# Shaping a nanobody against a DUF1428 protein

The target, a DUF1428 domain-containing protein from Bacillales: MYLEIYLYPVLEENKEQFLKINREAERIYKEYGAIESKTFTAASIQPEYGCSGMVSAVELHESEILMLEINRYHNKDHHSQVLEKVDNDEQIEKLYNQMTKVIDVSRTVRGEFK

The starting binder, a nanobody: QVQLVESGGGLVQPGGSLRLSCAASGIDISTNRMGWYRQAPGKQRELVARSNKYLASEYADSVKGRFTISRDNDKSTVYLQMNSLKPEDTAVYYCNIRERLMMGGIGDESWGQGTQVTVSS

Predicted starting complex, target first:
Amino acid sequence: MYLEIYLYPVLEENKEQFLKINREAERIYKEYGAIESKTFTAASIQPEYGCSGMVSAVELHESEILMLEINRYHNKDHHSQVLEKVDNDEQIEKLYNQMTKVIDVSRTVRGEFK
Amino acid sequence: QVQLVESGGGLVQPGGSLRLSCAASGIDISTNRMGWYRQAPGKQRELVARSNKYLASEYADSVKGRFTISRDNDKSTVYLQMNSLKPEDTAVYYCNIRERLMMGGIGDESWGQGTQVTVSS
Repeated sequence: MYLEIYLYPVLEENKEQFLKINREAERIYKEYGAIESKTFTAASIQPEYGCSGMVSAVELHESEILMLEINRYHNKDHHSQVLEKVDNDEQIEKLYNQMTKVIDVSRTVRGEFK
Repeated sequence: QVQLVESGGGLVQPGGSLRLSCAASGIDISTNRMGWYRQAPGKQRELVARSNKYLASEYADSVKGRFTISRDNDKSTVYLQMNSLKPEDTAVYYCNIRERLMMGGIGDESWGQGTQVTVSS
């Protein structure tokens, strides 16, 4: 089991375009062998249960919502294999260019877990 | 910041061998694209070899079977083993890395300063 997550600050007005782009990218990643790729809208990200909240981990501006993407792979090698194929895919590159118009990549937070 | 330092160039006789090294710092080479290029006097810089971990590595037709690219991720180093060298291989050899971005985006390229390889009798 190998997980990769992304946390995206997204302007509320761009939510539908973000989901359209991300859904198509997820389909292509799965075609290259990703086990799972799913996107969620944040429901509760403030401090709770004696814990800090995700709001302290991500810089959110006014009118932005937080989106979570979860990707699953067999292991790190499998993750790397899929990325190698993605590097050469022109359709994915086109989707990346569209994505940069609806998110600020520098404020996207990511991590990998095993 | 990304820094690439080539070494291992020199003067060698036809039929000889050299091993070029490219030490990288400031980036994780295991998830980024690494390659070797060369430039002979008066010519355009051309791809020699591009390292892939899972897909077959790519080579220029003129060097297939003679050159081998490899990586040592623990040492952050990429190698080019050059065997059966010919005068036509005389050039400055450059190491290159392209940053991988999310969703297959193309990030910045970095180049080393190059190492001279001269093949002559």

The site is mostly helical. The binder's CDR2 loop lies along a polar stretch of the target from Asp77 to Glu84, and CDR1 reaches target Asn88. CDR3 meets target Asp87 and a hydrophobic patch that includes Tyr6, Tyr8, Leu95, Tyr96 and Met99. Numbering is sequential along each chain, without an antibody scheme.

All structures and binding effects here are computed, and none has been measured. Each trial modifies the best design so far, called the reference, and is compared with it.

## 1. Gly105→Ser

In what direction, if any, does Gly105→Ser move predicted binding? It stays about level. Glycine only grazes target Tyr96, whereas serine rests against it and hydrogen-bonds to target Glu93. Neighboring binder residues gain backbone hydrogen bonds, but binder Arg100 loses packing against target Asp87, perhaps offsetting them. The reference keeps glycine.

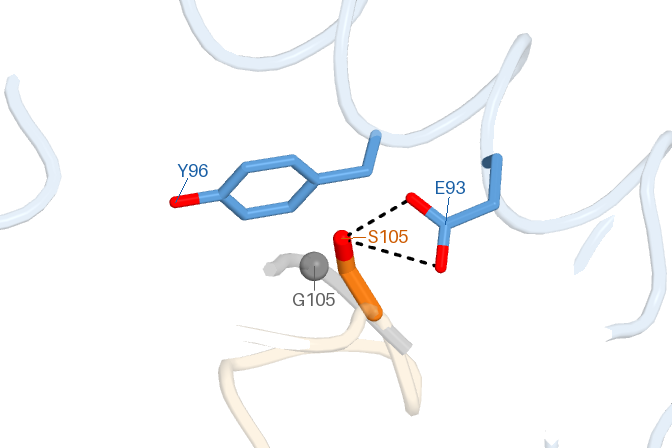
Gly105→Ser beside target Glu93 and Tyr96, with the old residue gray, the new one orange and the target blue. Here and below, any dashes link polar atoms that lie close in one sampled model; the discussion ignores those that don't recur across predictions.

## 2. Leu55→His

Is Leu55→His a gain-of-affinity substitution? No, it reduces predicted affinity. In CDR2, leucine lies against target Glu84 and shares a backbone hydrogen bond with it. The histidine variant cannot be placed reliably, so a preference for aliphatic packing is only an inference. Leucine stays.

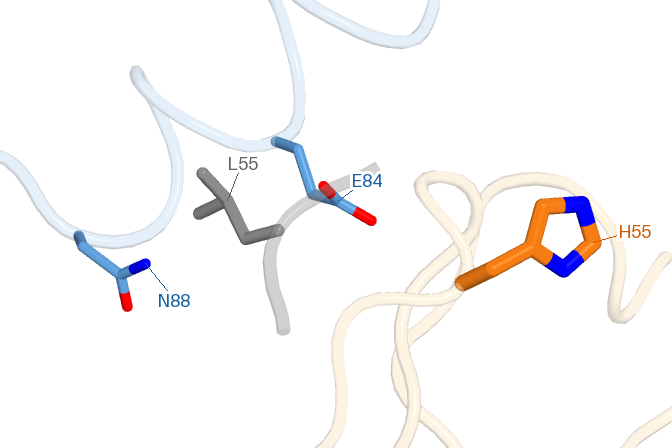
Leu55→His laid onto the reference pose, near target Glu84 and Asn88.

## 3. Tyr54→Trp

Does Tyr54→Trp hurt binding? No, it is predicted to help. Both rings lie across target Asp77, Ser80, Gln81 and Glu84, but the side-chain hydrogen bond moves from Asp77 to Ser80. The broader indole plausibly covers this helix face better. Trp54 enters the reference.

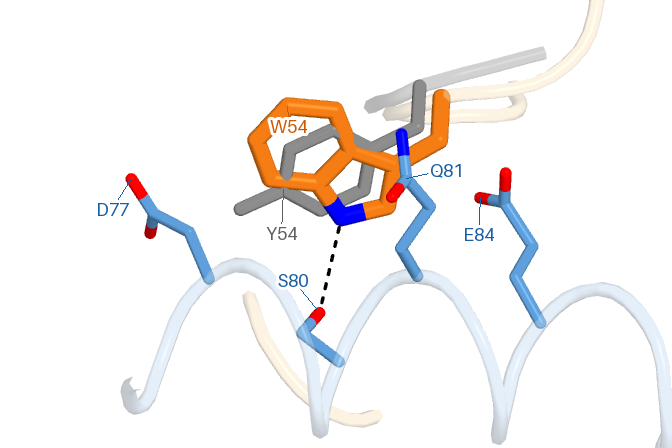
Tyr54→Trp with target Asp77, Ser80, Gln81 and Glu84.

## 4. Met103→Phe

How would Met103→Phe change the interaction with the target? It is expected to weaken it greatly. This CDR3 methionine nestles against target Leu95, Tyr96 and Met99, while the variant has no dependable binding geometry. A rigid ring may not fit where a flexible chain does. Methionine stays.

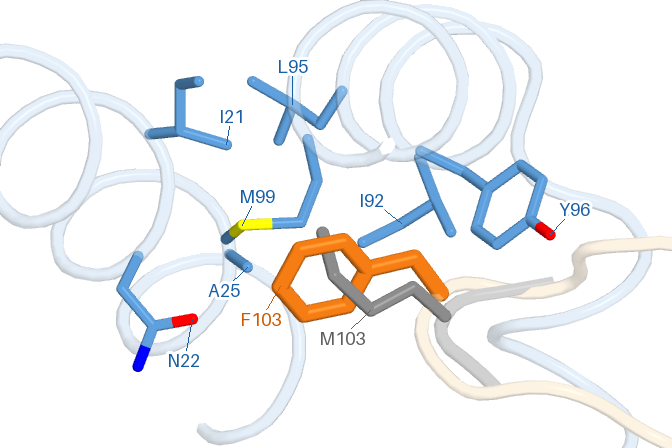
Met103→Phe among target Ala25, Leu95, Tyr96 and Met99.

## 5. Arg33→Pro

Is the effect of Arg33→Pro on predicted affinity positive, negative or null? Strongly negative. In CDR1, arginine hydrogen-bonds to target Asn88, and with proline the binder's placement becomes uncertain. Proline cannot donate such a bond and may also distort the backbone. Arginine stays.

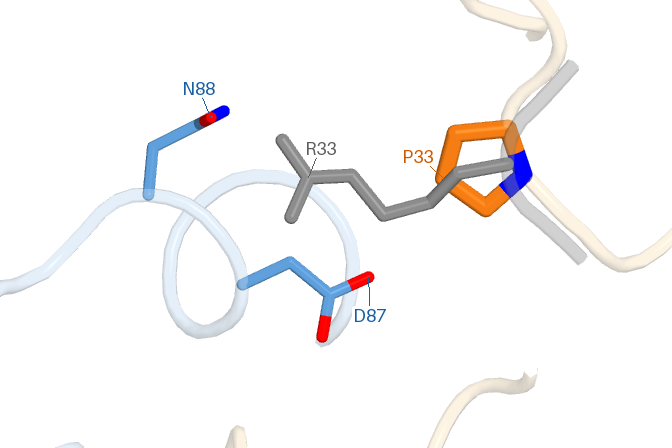
Arg33→Pro near target Asp87 and Asn88.

## 6. Trp54→Glu and Gly104→Gln

Which way do Trp54→Glu and Gly104→Gln move modeled binding? Sharply downward, leaving no trustworthy arrangement of the complex. Glutamate trades ring packing for a negative charge near target Asp77 and Glu84. Glutamine adds bulk where glycine skims target Tyr29, Val86, Asp87 and Ile92. Either could be responsible, and neither is kept.

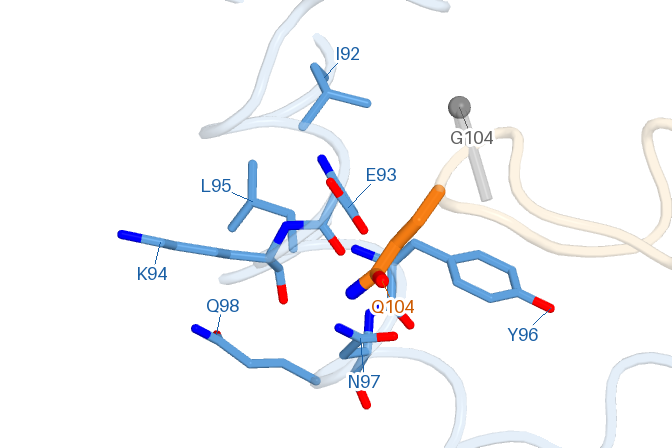
Gly104→Gln laid onto the reference pose, near target Ile92, Glu93 and Tyr96.

## 7. Trp54→Tyr and Met103→Phe

Do Trp54→Tyr and Met103→Phe bring a gain in affinity? No, predicted affinity falls steeply, and the new contacts are uncertain. The pair removes the indole that bonds to target Ser80 and the methionine beside target Met99. Phe103 alone causes a large loss in trial 4, so it probably dominates. Both are dropped.

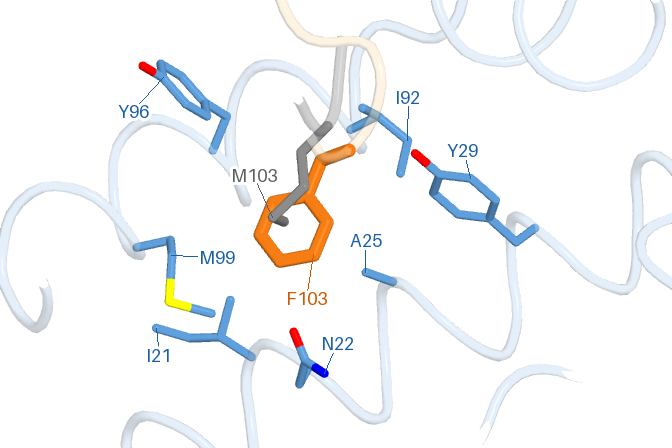
Met103→Phe with target Tyr29, Ile92, Tyr96 and Met99.

## 8. Asn52→Gly and Gly105→Ser

Do Asn52→Gly and Gly105→Ser hurt binding? Yes, the predicted loss is large, with no well-defined complex. Glycine removes a side chain that leans on target Glu84 and may loosen CDR2. Ser105, near target Tyr96, is neutral in trial 1, which casts suspicion on Gly52 without isolating it. The reference stands.

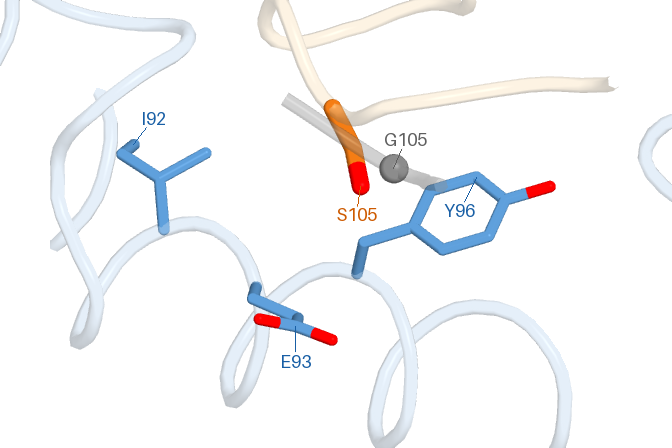
Gly105→Ser near target Ile92, Glu93 and Tyr96.

## 9. Asn52→Lys

How would Asn52→Lys change the interaction? It is predicted to strengthen it. Lysine rests against target Glu84, as asparagine does. Binder Arg33 gains a salt bridge to target Asp87, while binder Arg100 loses packing there. Extra positive charge may suit this acidic surface, although lysine forms no salt bridge itself. Lys52 is carried forward.

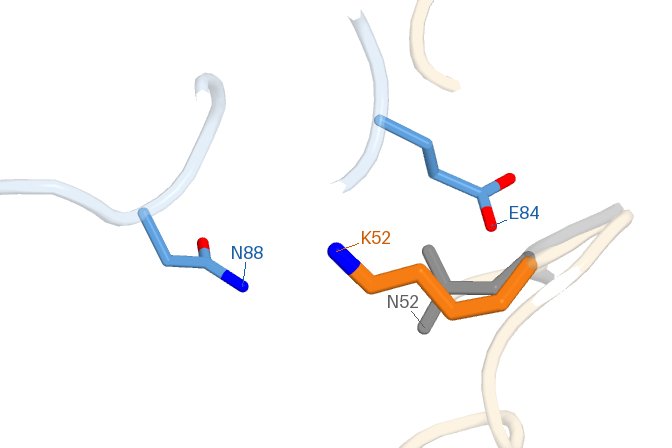
Asn52→Lys beside target Glu84 and Asn88.

## 10. Ile106→Ser

Is the effect of Ile106→Ser on computed affinity positive, negative or null? Roughly null. This CDR3 isoleucine only brushes target Glu93, and serine finds no lasting contact. Binder Arg33 and Arg100 lose packing against target Asp87 and Leu83, respectively, at no evident cost. The reference is unchanged.

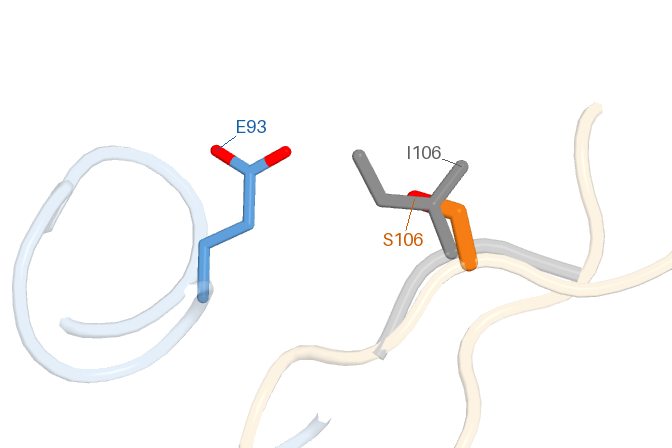
Ile106→Ser near target Glu93.

## 11. Arg33→His

In what direction does Arg33→His move predicted binding? Far downward. Arginine now lies against target Asp87 and forms a salt bridge with it, whereas the variant cannot be positioned with confidence. Shorter and mostly uncharged, histidine is probably a poor partner for the carboxylate. Arginine stays.

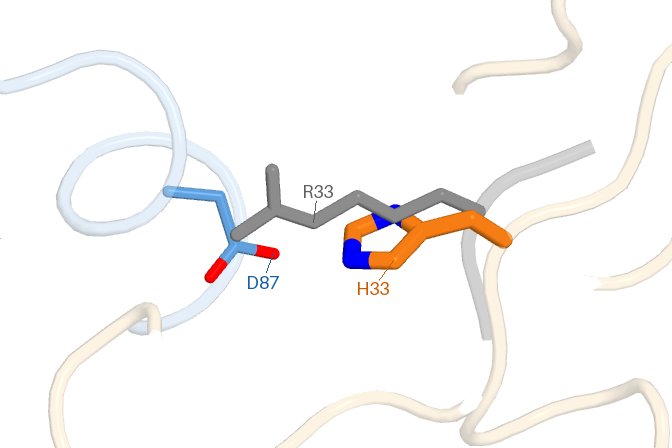
Arg33→His beside target Asp87.

## 12. Thr31→Arg and Asp108→Glu

Are Thr31→Arg and Asp108→Glu a gain-of-affinity pair? Yes, predicted affinity improves. In CDR1, threonine has no steady partner, but arginine forms a salt bridge with target Glu112, despite the like charges of target Lys76 and Arg110 nearby. Binder position 108 makes no lasting target contact with either residue. The bridge is a plausible explanation, but neither substitution is tested alone. Both join the reference.

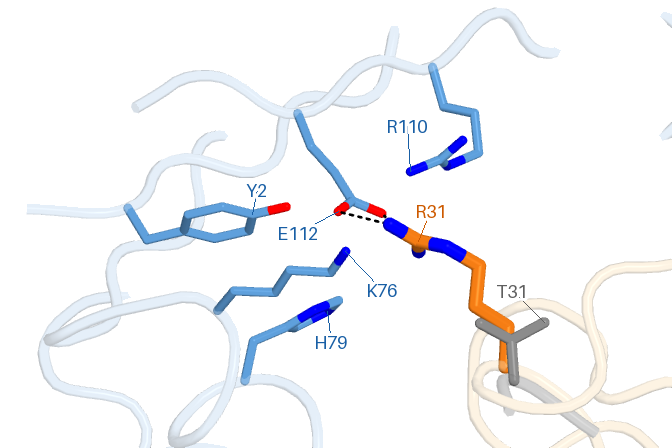
Thr31→Arg with target Lys76, Arg110 and Glu112.

## 13. Arg33→His

Does Arg33→His hurt binding in this updated reference? Yes, modeled binding suffers badly. Here arginine and histidine both sit against target Asp87, so the contacts do not explain the loss. Reduced charge or reach may matter. Arginine again stays.

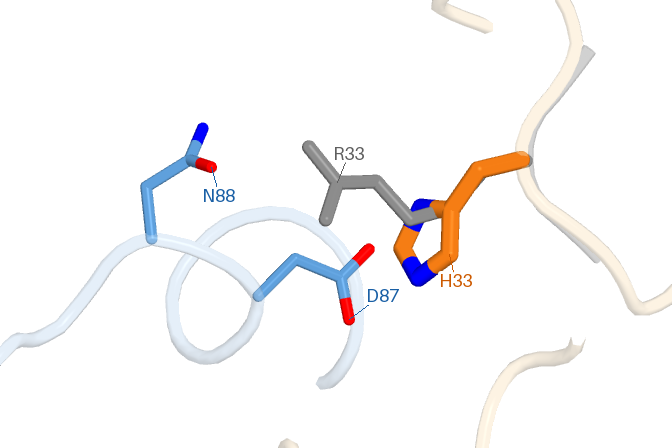
Arg33→His with target Asp87 and Asn88.

## 14. Met102→Leu and Gly105→Phe

How would Met102→Leu and Gly105→Phe change the interaction? They are expected to weaken it severely. Leucine retains methionine's contacts with target Tyr6 and Tyr8 but exchanges target Ile103 and Val105 for Tyr96. Phenylalanine loses glycine's light touch on target Tyr96, while binder Met103 gains a backbone hydrogen bond to target Tyr29. Leucine's shorter reach or phenylalanine's bulk could be at fault. Neither is kept.

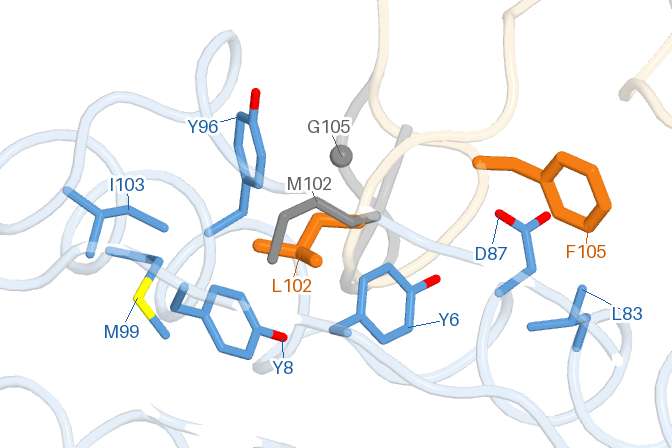
Met102→Leu and Gly105→Phe among target Tyr6, Tyr8, Tyr96 and Ile103.

## 15. Arg100→His

Is the effect of Arg100→His on predicted affinity positive, negative or null? Heavily negative. This CDR3 arginine lies along target Leu83 and forms a salt bridge with target Asp87. The variant's placement is unresolved, and histidine likely lacks the length and charge for both jobs. Arginine stays.

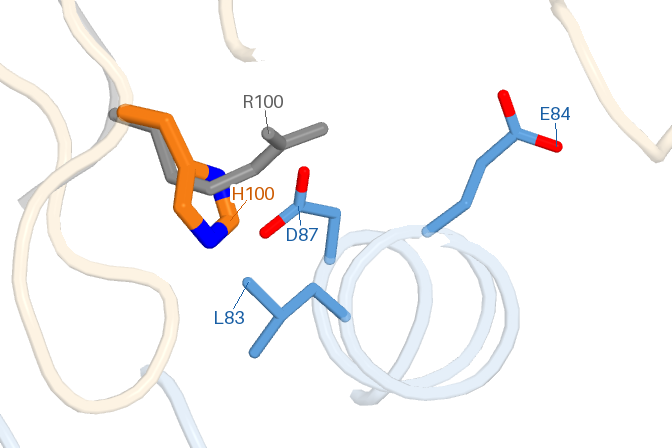
Arg100→His near target Leu83, Glu84 and Asp87.

## 16. Leu101→Phe

Which way, if any, does Leu101→Phe move computed binding? Downward. Both side chains meet target Tyr96, and binder Gly104 even gains a backbone hydrogen bond to target Tyr29. The contacts leave the decline unexplained. Leucine stays.

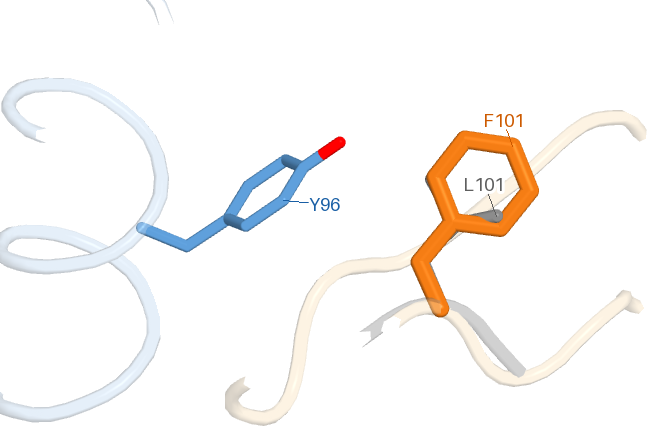
Leu101→Phe beside target Tyr96.

## 17. Gly104→Ser and Gly105→Phe

Do Gly104→Ser and Gly105→Phe raise affinity? No, predicted affinity drops sharply, and no reliable complex emerges. The two glycines pass lightly over target Tyr29, Val86, Ile92 and Tyr96. Added side chains may crowd this surface or restrict the CDR3 backbone, though their separate effects are unknown. Both glycines stay.

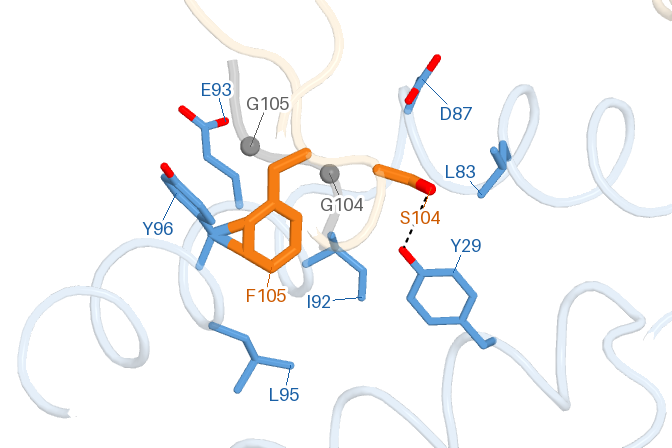
Gly104→Ser and Gly105→Phe with target Tyr29, Ile92 and Tyr96.

## 18. Ile106→Ser

Does Ile106→Ser hurt binding now that the binder carries Arg31 and Glu108? No, it is predicted to help. Isoleucine's glancing contact with target Glu93 gives way to side-chain and backbone hydrogen bonds, as suits a small donor beside a carboxylate. Binder Met103 and Gly104 gain backbone hydrogen bonds to target Tyr29, and binder Leu55 gains packing against target Glu84. The same substitution is neutral in trial 10, so the benefit may depend on the rest of the sequence. Ser106 is kept.

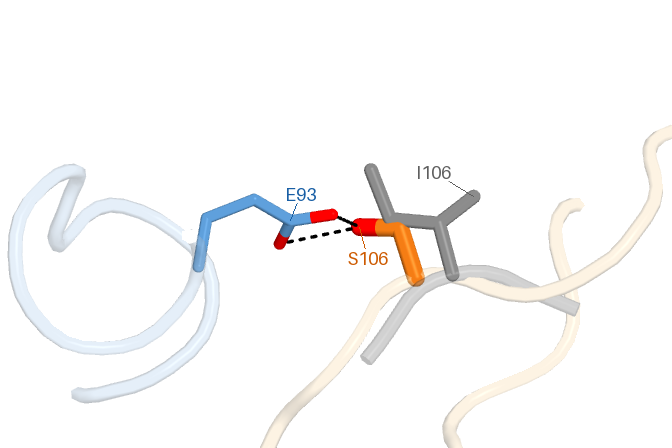
Ile106→Ser beside target Glu93.

## The resulting design

The best design comes from trial 18 and combines Thr31→Arg, Asn52→Lys, Tyr54→Trp, Ile106→Ser and Asp108→Glu. Its interface is confidently modeled, and it is predicted to bind far better than the starting nanobody.

Its sequence: QVQLVESGGGLVQPGGSLRLSCAASGIDISRNRMGWYRQAPGKQRELVARSKKWLASEYADSVKGRFTISRDNDKSTVYLQMNSLKPEDTAVYYCNIRERLMMGGSGEESWGQGTQVTVSS

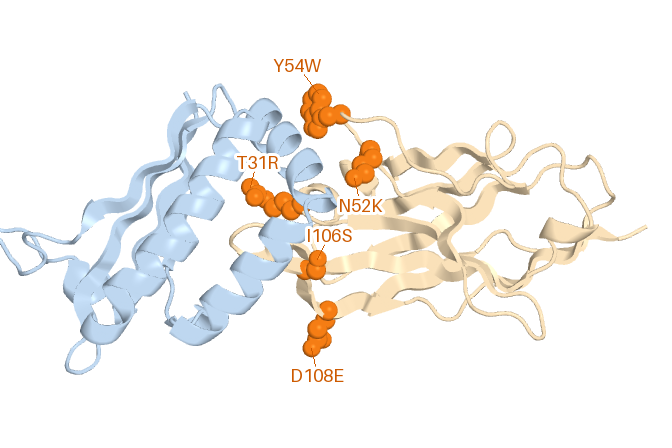
The whole final complex, with the target pale blue, the binder pale orange and the side chains that differ from the start as orange spheres.

## What this target wants

Around target Glu84 and Asp87, the predictions favor long, positive side chains: binder Arg33, Lys52 and Arg100. Binder Arg31 extends the interface to target Glu112, though its benefit appears only in a pair with Asp108→Glu. Along the helix from target Asp77 to Glu84, they favor a broad, hydrogen-bonding ring at binder position 54 and leucine at 55.

On the hydrophobic patch, they favor binder Leu101 and the flexible Met102 and Met103, followed by glycine at 104 and a small residue at 105. Serine at binder position 106 can add hydrogen bonds to target Glu93, depending on the background.

In the binder, the predictions argue against histidine at 33, 55 or 100, proline at 33, and phenylalanine at 101 or 103. Gly52, Glu54, Leu102, Gln104, Ser104 and Phe105 also warrant caution, although each is tried only within an unfavorable pair.